Scientist: How does a small protein grip an exposed loop where hydrophobic side chains and bare backbone sit among charged residues? That is the problem at this site on a HAD superfamily hydrolase (TIGR01509 family) from Eubacteriales.

The target is: MRGIKGAIFDADGTLFDSMGLWDQAGELYLKRKGIRPRKDIRQKLETMTMEESAEYFRTSYGILLHKDQIIDEFNTMIYDYYKEEIRIKPGLLSVLEDLKSRGIRMCIATSTNRLLIEAALKNNGIDSYFTGILTCTEAGAGKRNPRIYEMAMGIIGTKKVETLVLEDAYFAAETAKNAGFLLAVIRDLYSEKDRGKLLKLADVYLEKWEDWGHKM

The starting minibinder, 94 residues long, is: NALYEGLSDEEFRRLLAEQILGWLEYAAKRSKSPEELLAAFKKGFRSKADFFRAQGDPEGLETFKEIFAREGTRILARRSREAARRIAEFAERY

Computed backbone of the complex, before any changes:
């Protein structure tokens, strides 16, 4: 990875070991209400919107709250987890120190709400490594469009051929690679189904951040 | 009731009261008249009471009825003594 002058990091599943939270969020909410989740809860919620999930909690678990109240409580619970419980993936801190020591500028490109990412960065003590955060909302497009990566490149002031994108999910990694960025992929459990495609796509595939010094 | 398994009676009553008060206060803020508020309270009451019945939890139902009638009467009395009396009677009979 010689010639890199900038790095654009995804947040969830890349910086943070956070994909499990979203998988368990329904169970966590019910436990806060004193309700034992049924075994099918993850399957039931998998395809639902937030409003559909709130209605499901009302009808299937007997929660006597308006759907707006359930949504507000749920969002507060998620914020509290990002602020207090979400941790960086093992070995990430050494990667950030290595990039900093090389004078490589760093920025975050995320599909997640800015307030959540800011809270997690601060709680983990890594906010100072990054020049900025860009969200898909600010870019006006999701990560099937390269715009967020191109805007992040502008924030860190690098050329595309000297800019590394670090991702965990295939659809976003594919976007970055096809747009001409150098691509490192970090393994995440929730993208394991795409492992073969990610291995072929990535310029570097990392099983864990601890492999960074060896492979980079 | 399997859904509340592992809670002490005190924990169950506290969590249930928090939920009831949250609903009642939400409905009170959004209702334009005592009649609208009474209708909203009856709807919320039926929904939760029917859920406890479907779970086969008569003790949970009785606890719910007690708390809802007490808090519903208090909140509704700020707007209408007649509506407060009607919600208390409704909760007792349903």
């Amino acid at each position: 990875m010689r010639g890199i002058k900038g790095a654009i990091f995804d947040a969830d599943g890349t910086l943070f070991d956070s994909m499990g939270l979203w998988d368990q969020a329904g169970e966590l909410y019910l436990k806060r209400k004193g309700i034992r989740p049924r075994k099918d809860i993850r399957q039931k919620l998998e395809t639902m919107t937030m409003e559909e999930s709130a209605e499901y909690f009302r009808t299937s678990y007997g929660i006597l709250l308006h759907k707006d109240q359930i949504i507000d409580e749920f969002n507060t619970m998620i914020y509290d987890y990002y602020k207090e419980e979400i941790r960086i993936k093992p070995g990430l801190l050494s990667v950030l120190e290595d990039l900093k020591s090389r004078g490589i500028r760093m920025c975050i490109a995320t599909s997640t709400n800015r307030l959540l990412i800011e809270a997690a960065l601060k709680n983990n003590g890594i906010d100072s490594y990054f020049t900025g955060i860009l969200t898909c909302t600010e870019a006006g497009a999701g990560k099937r469009n390269p715009r967020i990566y191109e805007m992040a490149m502008g924030i860190i002031g690098t050329k595309k051929v000297e800019t590394l994108v670090l991702e965990d999910a295939y659809f976003a990694a594919e976007t970055a690679k096809n747009a001409g960025f150098l691509l490192a992929v970090i393994r995440d459990l929730y993208s394991e189904k795409d492992r073969g495609k990610l291995l072929k796509l990535a310029d570097v595939y990392l099983e864990k951040w601890e492999d960074w010094g060896h492979k980079m | 009731n399997a859904l509340y398994e592992g809670l002490s009676d005190e924990e169950f009553r506290r969590l249930l009261a928090e939920q009831i008060l949250g609903w009642l206060e939400y409905a009170a803020k959004r209702s334009k008249s005592p009649e609208e508020l009474l209708a909203a309270f009856k709807k919320g009451f039926r929904s939760k009471a029917d859920f406890f019945r479907a779970q086969g939890d008569p003790e949970g139902l009785e606890t719910f009825k007690e708390i809802f009638a007490r808090e519903g009467t208090r909140i509704l009395a700020r707007r209408s003594r007649e509506a407060a009396r009607r919600i208390a009677e409704f909760a007792e009979r349903y």

Colleague: The structures and binding effects we discuss are all computed, not measured. The binder uses an N-terminal loop and three helices to meet target loop residues Gly34 to Arg36 and Gly62 to His66, along with neighboring helices.

Scientist: With that as the working design, what does Leu7Asn+Phe51Asn do?

Colleague: It is predicted to impair binding severely. Leu7, in the binder's loop, rests against target Gly34, while Phe51 on helix 2 covers target Ser60, Tyr61 and Gly62. The mutant cannot be placed reliably. Losing hydrophobic surface may be the cost, but neither edit is isolated.

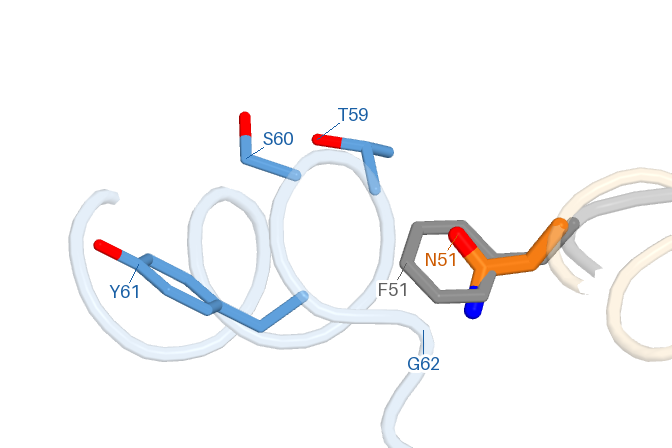
Phe51Asn overlaid on the earlier pose near target Ser60, Tyr61 and Gly62, with the old side chain gray, the new one orange and target residues blue. Throughout, dashed lines are the polar contacts of just the one model drawn; some don't hold up in repeat predictions, and the text doesn't count them.

Scientist: What about Leu7His alone?

Colleague: That is predicted to be deleterious. No dependable pose emerges, so I can only infer that a polar ring lies against target Gly34 less comfortably than leucine does.

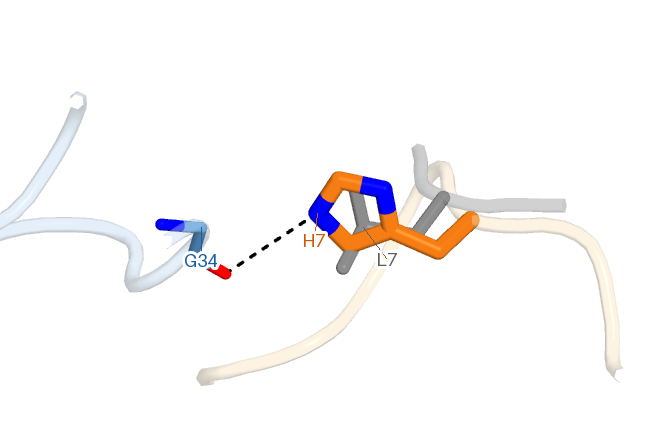
Leu7His beside target Gly34.

Scientist: And Leu3Ile+Phe51Asn?

Colleague: The pair is predicted to destabilize the complex greatly. Leu3, in the binder's loop, nestles against target Ile35 and Tyr61, and its backbone hydrogen-bonds to that of target Arg36. Isoleucine branches closer to the backbone and might disturb this, but the mutant's pose is uncertain and the Phe51 ring is gone too.

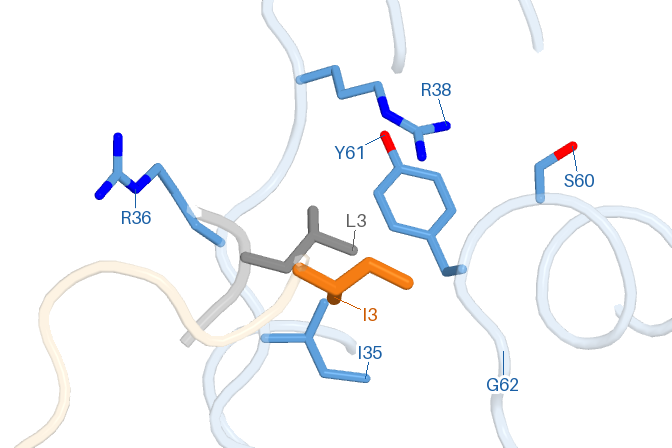
Leu3Ile near target Ile35, Arg36 and Tyr61.

Scientist: How does Leu3Asn fare by itself?

Colleague: It is predicted to be strongly deleterious. Its new contacts are unresolved, but asparagine is about leucine's size and can make the same backbone bonds, which suggests that hydrophobicity matters beside target Ile35 and Tyr61.

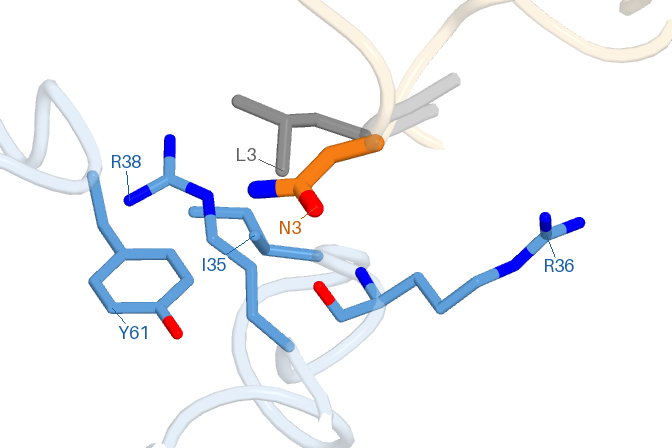
Leu3Asn with target Ile35, Arg36, Arg38 and Tyr61.

Scientist: What happens with Glu5His, in the same loop?

Colleague: The edit is predicted to impair binding. Glutamate forms a salt bridge with target Arg36, whereas histidine merely leans against it. A mostly uncharged ring probably cannot replace that attraction.

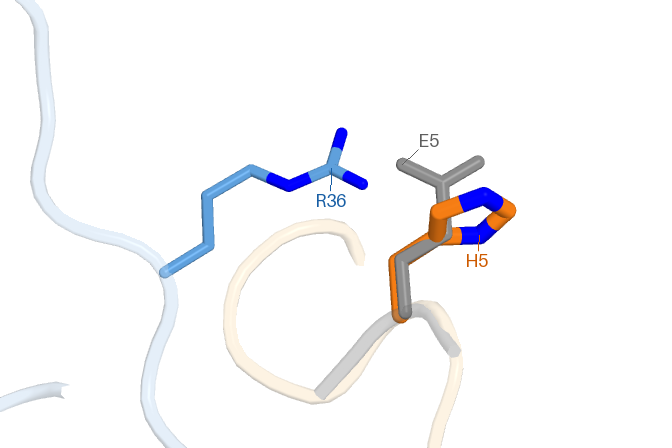
Glu5His next to target Arg36.

Scientist: What of Leu3Tyr+Phe51Asn?

Colleague: A large destabilization is predicted. Both original side chains touch target Tyr61, so enlarging one and shrinking the other could spoil a shared patch. Without a trustworthy pose, that remains conjecture.

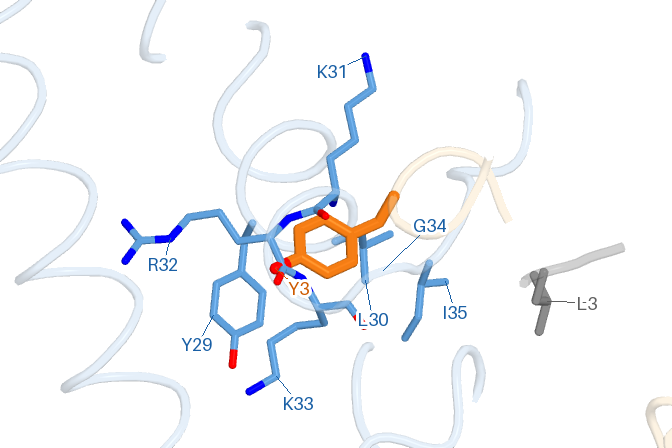
Leu3Tyr overlaid on the earlier pose, with target Tyr29 through Ile35.

Scientist: On helix 1, what does Gln19Arg do?

Colleague: It is predicted to impair binding sharply. Gln19 lies along target Ile63, Leu64 and Leu65 and hydrogen-bonds to the Leu64 backbone. The mutant has no clear placement. Arginine may be too long for that arrangement, or repelled by nearby target Lys33.

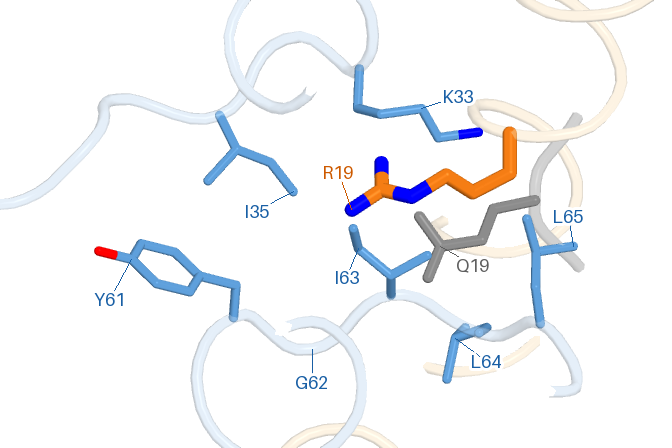
Gln19Arg near target Lys33, Ile63, Leu64 and Leu65.

Scientist: And Leu3Tyr+Glu5Tyr?

Colleague: This mutant is predicted to be deleterious, so the starting sequence remains the working design. It gives up both the leucine against target Ile35 and Tyr61 and the charge paired with target Arg36. Either loss could matter, and where the tyrosines settle is unclear.

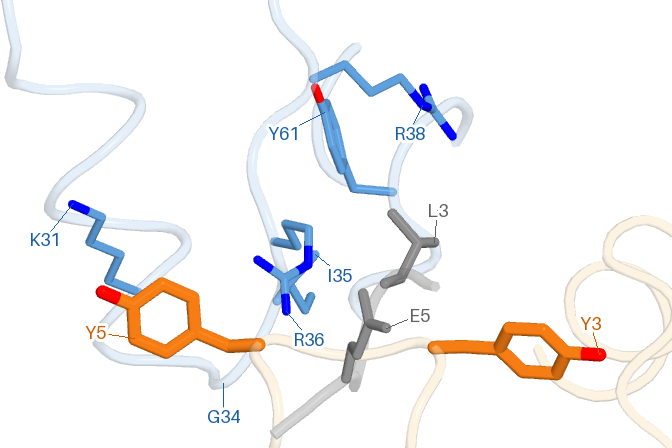
Leu3Tyr+Glu5Tyr with target Ile35, Arg36 and Tyr61.

Scientist: What does Ser47Phe do on helix 2?

Colleague: It is predicted to improve binding greatly, and joins the working design. Serine makes no lasting contact, whereas phenylalanine reaches target Arg58, Gly62 and Leu64. The ring plausibly buries the leucine and the arginine's hydrocarbon stem, outweighing the packing that binder Lys48 loses against target Gly62.

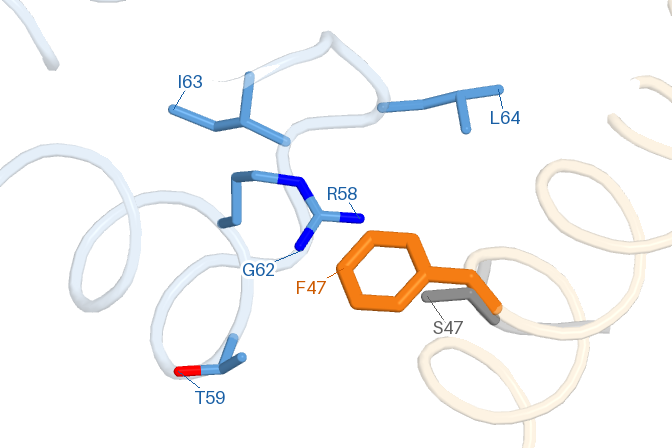
Ser47Phe with target Arg58, Gly62 and Leu64.

Scientist: On that background, what about Phe51Ser?

Colleague: It is predicted to be roughly neutral and is not kept. Serine retains target Tyr61 but loses Ser60 and Gly62. The binder also shifts, its Leu3 leaving target Ile35, Arg36 and Tyr61 for Leu21 and Gln24. Those contacts may compensate, and the result cautions against blaming Phe51Asn alone for the earlier losses.

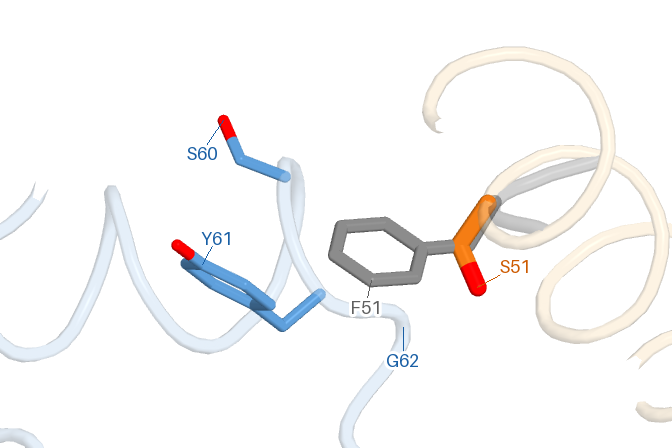
Phe51Ser near target Ser60, Tyr61 and Gly62, with the old binder overlaid on the new pose.

Scientist: How about Gln19Ile+Tyr26Ser?

Colleague: Together they are predicted to be highly deleterious. Isoleucine's side chain cannot hydrogen-bond to the target's Leu64 backbone. Tyr26, also on helix 1, touches target His66 and Gln69 and bonds to Asp68, probably beyond serine's reach. No reliable pose shows which loss dominates.

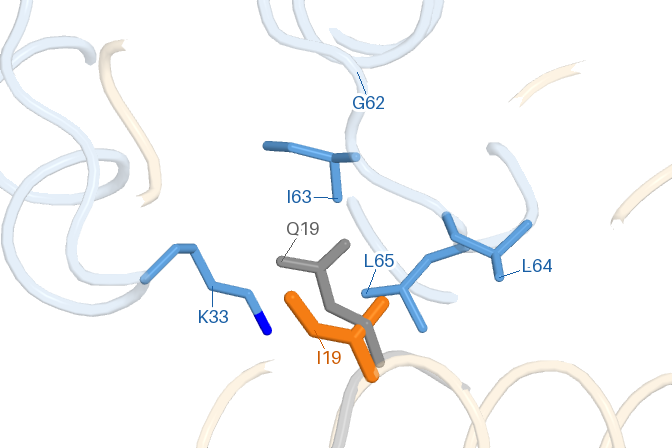
Gln19Ile overlaid on the earlier pose, near target Ile63, Leu64 and Leu65.

Scientist: And Gln19Glu+Gly22His?

Colleague: These are predicted to stabilize the complex, and both enter the working design. Glu19 keeps the bond to the target's Leu64 backbone and touches Ile63, Leu64 and Leu65, where glutamine in the preceding design packs against only Ile63. On the same helix, His22 preserves glycine's backbone bond to target Gln69, adds hydrogen bonds to Gln69 and Glu73, and rests against both and Leu65.

Elsewhere, binder Phe68 gains contact with target Leu64, while binder Tyr26 loses its bond to target Asp68. Histidine may fill vacant space, and glutamate may suit nearby target Lys33, but the credit cannot be divided.

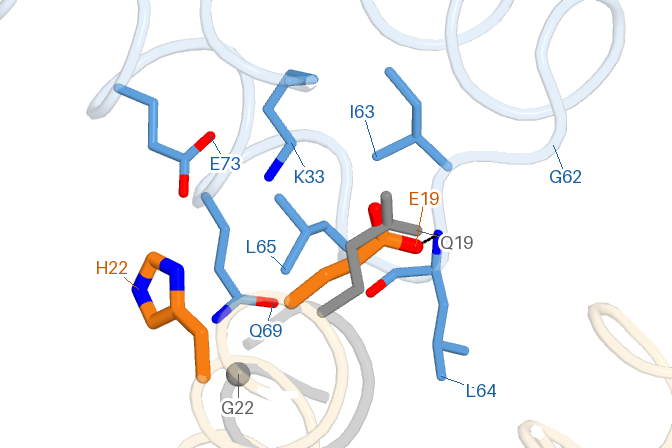
Gln19Glu+Gly22His with target Lys33, Ile63 to Leu65, Gln69 and Glu73.

Scientist: What follows from Leu3Pro+Glu19His?

Colleague: Binding is predicted to be badly impaired. The pose moves, with Pro3 meeting target Gly20 and Gln24 instead of Ile35, Arg36 and Tyr61. His19 touches target Lys33 and still bonds to Leu64, but loses Ile63 and Leu65, and binder His22 loses contacts too. Proline's rigidity and missing amide hydrogen may dislodge the loop, though His19 could contribute.

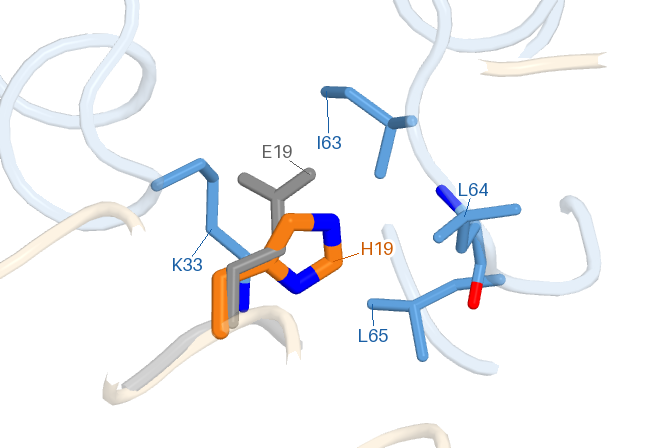
Glu19His near target Lys33 and Ile63 to Leu65, with the old binder overlaid on the new pose.

Scientist: What about Glu19Gln+Tyr26Asn?

Colleague: That is predicted to destabilize the complex. In a shifted pose, Gln19 bonds to target Lys33 instead of Leu64, Asn26 loses tyrosine's hold on target His66 and Gln69, and binder Leu3 leaves its patch. Since glutamine reaches Leu64 in earlier designs, the missing ring may contribute, but this is no clean test of either edit.

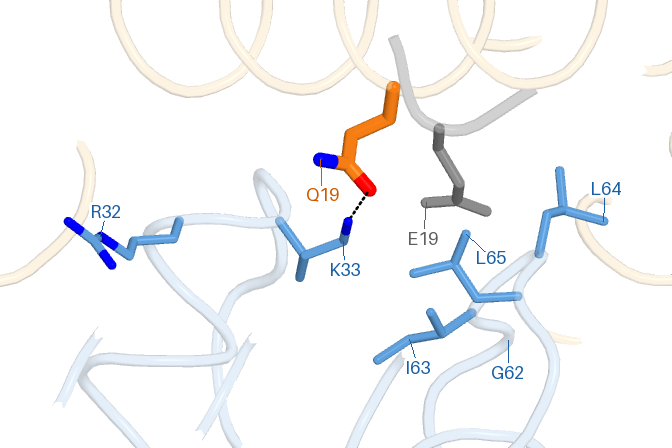
Glu19Gln with target Arg32, Lys33 and Gly62 to Leu65.

Scientist: And Glu19Ile+Phe51Ile?

Colleague: The prediction is strongly deleterious, with no credible pose. Position 19 again loses its polar partner for the target's Leu64 backbone, and position 51 loses its flat ring over target Ser60 to Gly62. Hydrophobicity alone seems insufficient in at least one place.

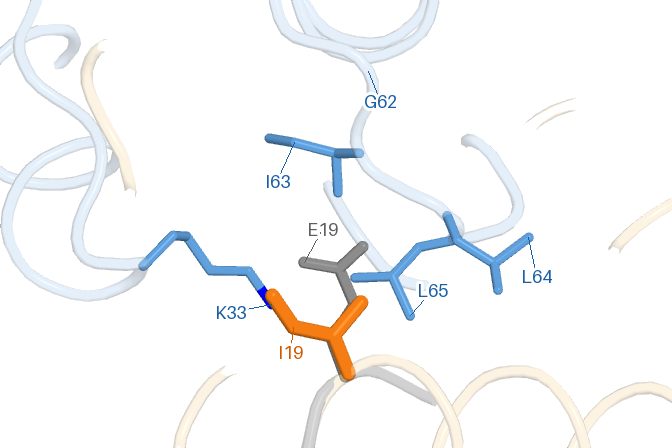
Glu19Ile overlaid on the earlier pose, near target Lys33 and Gly62 to Leu65.

Scientist: How does His22Arg+Lys48Glu fare?

Colleague: It is predicted to destabilize the complex severely, and its placement is uncertain. Arginine may not reproduce histidine's compact bonding to target Gln69 and Glu73. Lys48, on helix 2, touches target Leu64 and hydrogen-bonds to the Gly62 backbone, a donor role that charged glutamate cannot fill. Either edit could be responsible.

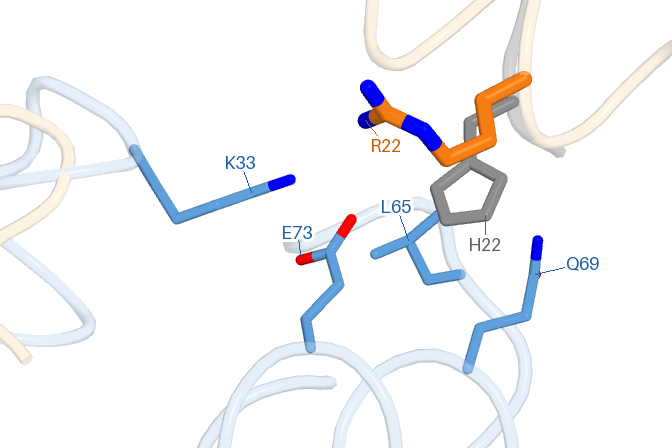
His22Arg overlaid on the earlier pose, with target Leu65, Gln69 and Glu73.

Scientist: What does Trp23Gln do on helix 1?

Colleague: It is predicted to impair binding greatly. Glutamine still touches target Leu64 and Leu65, so its own partners don't explain the drop. However, binder His22 loses a hydrogen bond to target Gln69, and binder Phe47 loses target Leu64. The broad indole may both bury the leucines and hold its neighbors in position.

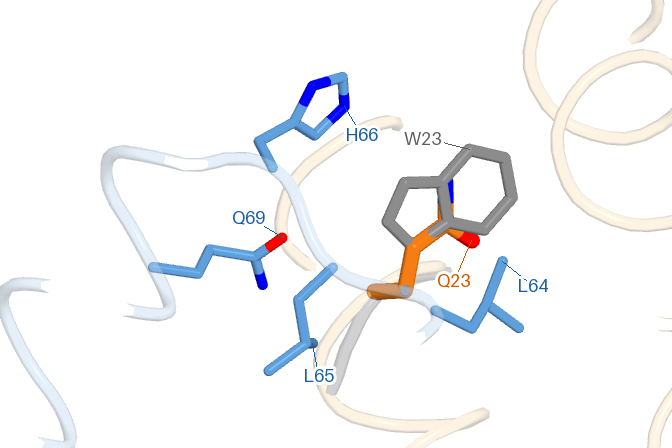
Trp23Gln with target Leu64, Leu65, His66 and Gln69.

Scientist: Which design comes out best overall?

Colleague: The one carrying Gln19Glu+Gly22His+Ser47Phe. It is predicted to bind far better than the start, and its interface is modelled with confidence.

Its sequence is: NALYEGLSDEEFRRLLAEEILHWLEYAAKRSKSPEELLAAFKKGFRFKADFFRAQGDPEGLETFKEIFAREGTRILARRSREAARRIAEFAERY

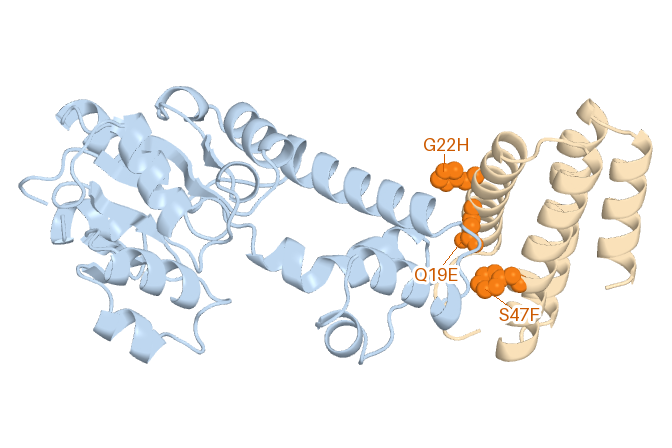
The final complex, with the target pale blue, the binder pale orange and the Gln19Glu+Gly22His+Ser47Phe side chains as orange spheres.

Scientist: So what does this target want from a binder?

Colleague: The predictions favor aromatic cover around target Leu64, supplied by binder Trp23 and Phe47, with Phe64 and Phe68 from helix 3. They also favor leucines at binder positions 3 and 7, against target Ile35 and Gly34 respectively. Single edits support Leu3, Trp23 and Phe47 most strongly.

Around that core, they favor well-fitted hydrogen-bonding side chains: Glu19 and Lys48 toward the target's backbone, His22 toward its Gln69 and Glu73, and Tyr26 toward its His66. That evidence comes mostly from paired edits. Glutamate is preferred to histidine at binder position 5, although its salt bridge is absent from the final model, and position 51 tolerates serine with a changed pose. The predictions argue against polar replacements for the loop leucines, arginine at 19 and trading Trp23 for glutamine, and less certainly against isoleucine at 19 or a small residue at 26.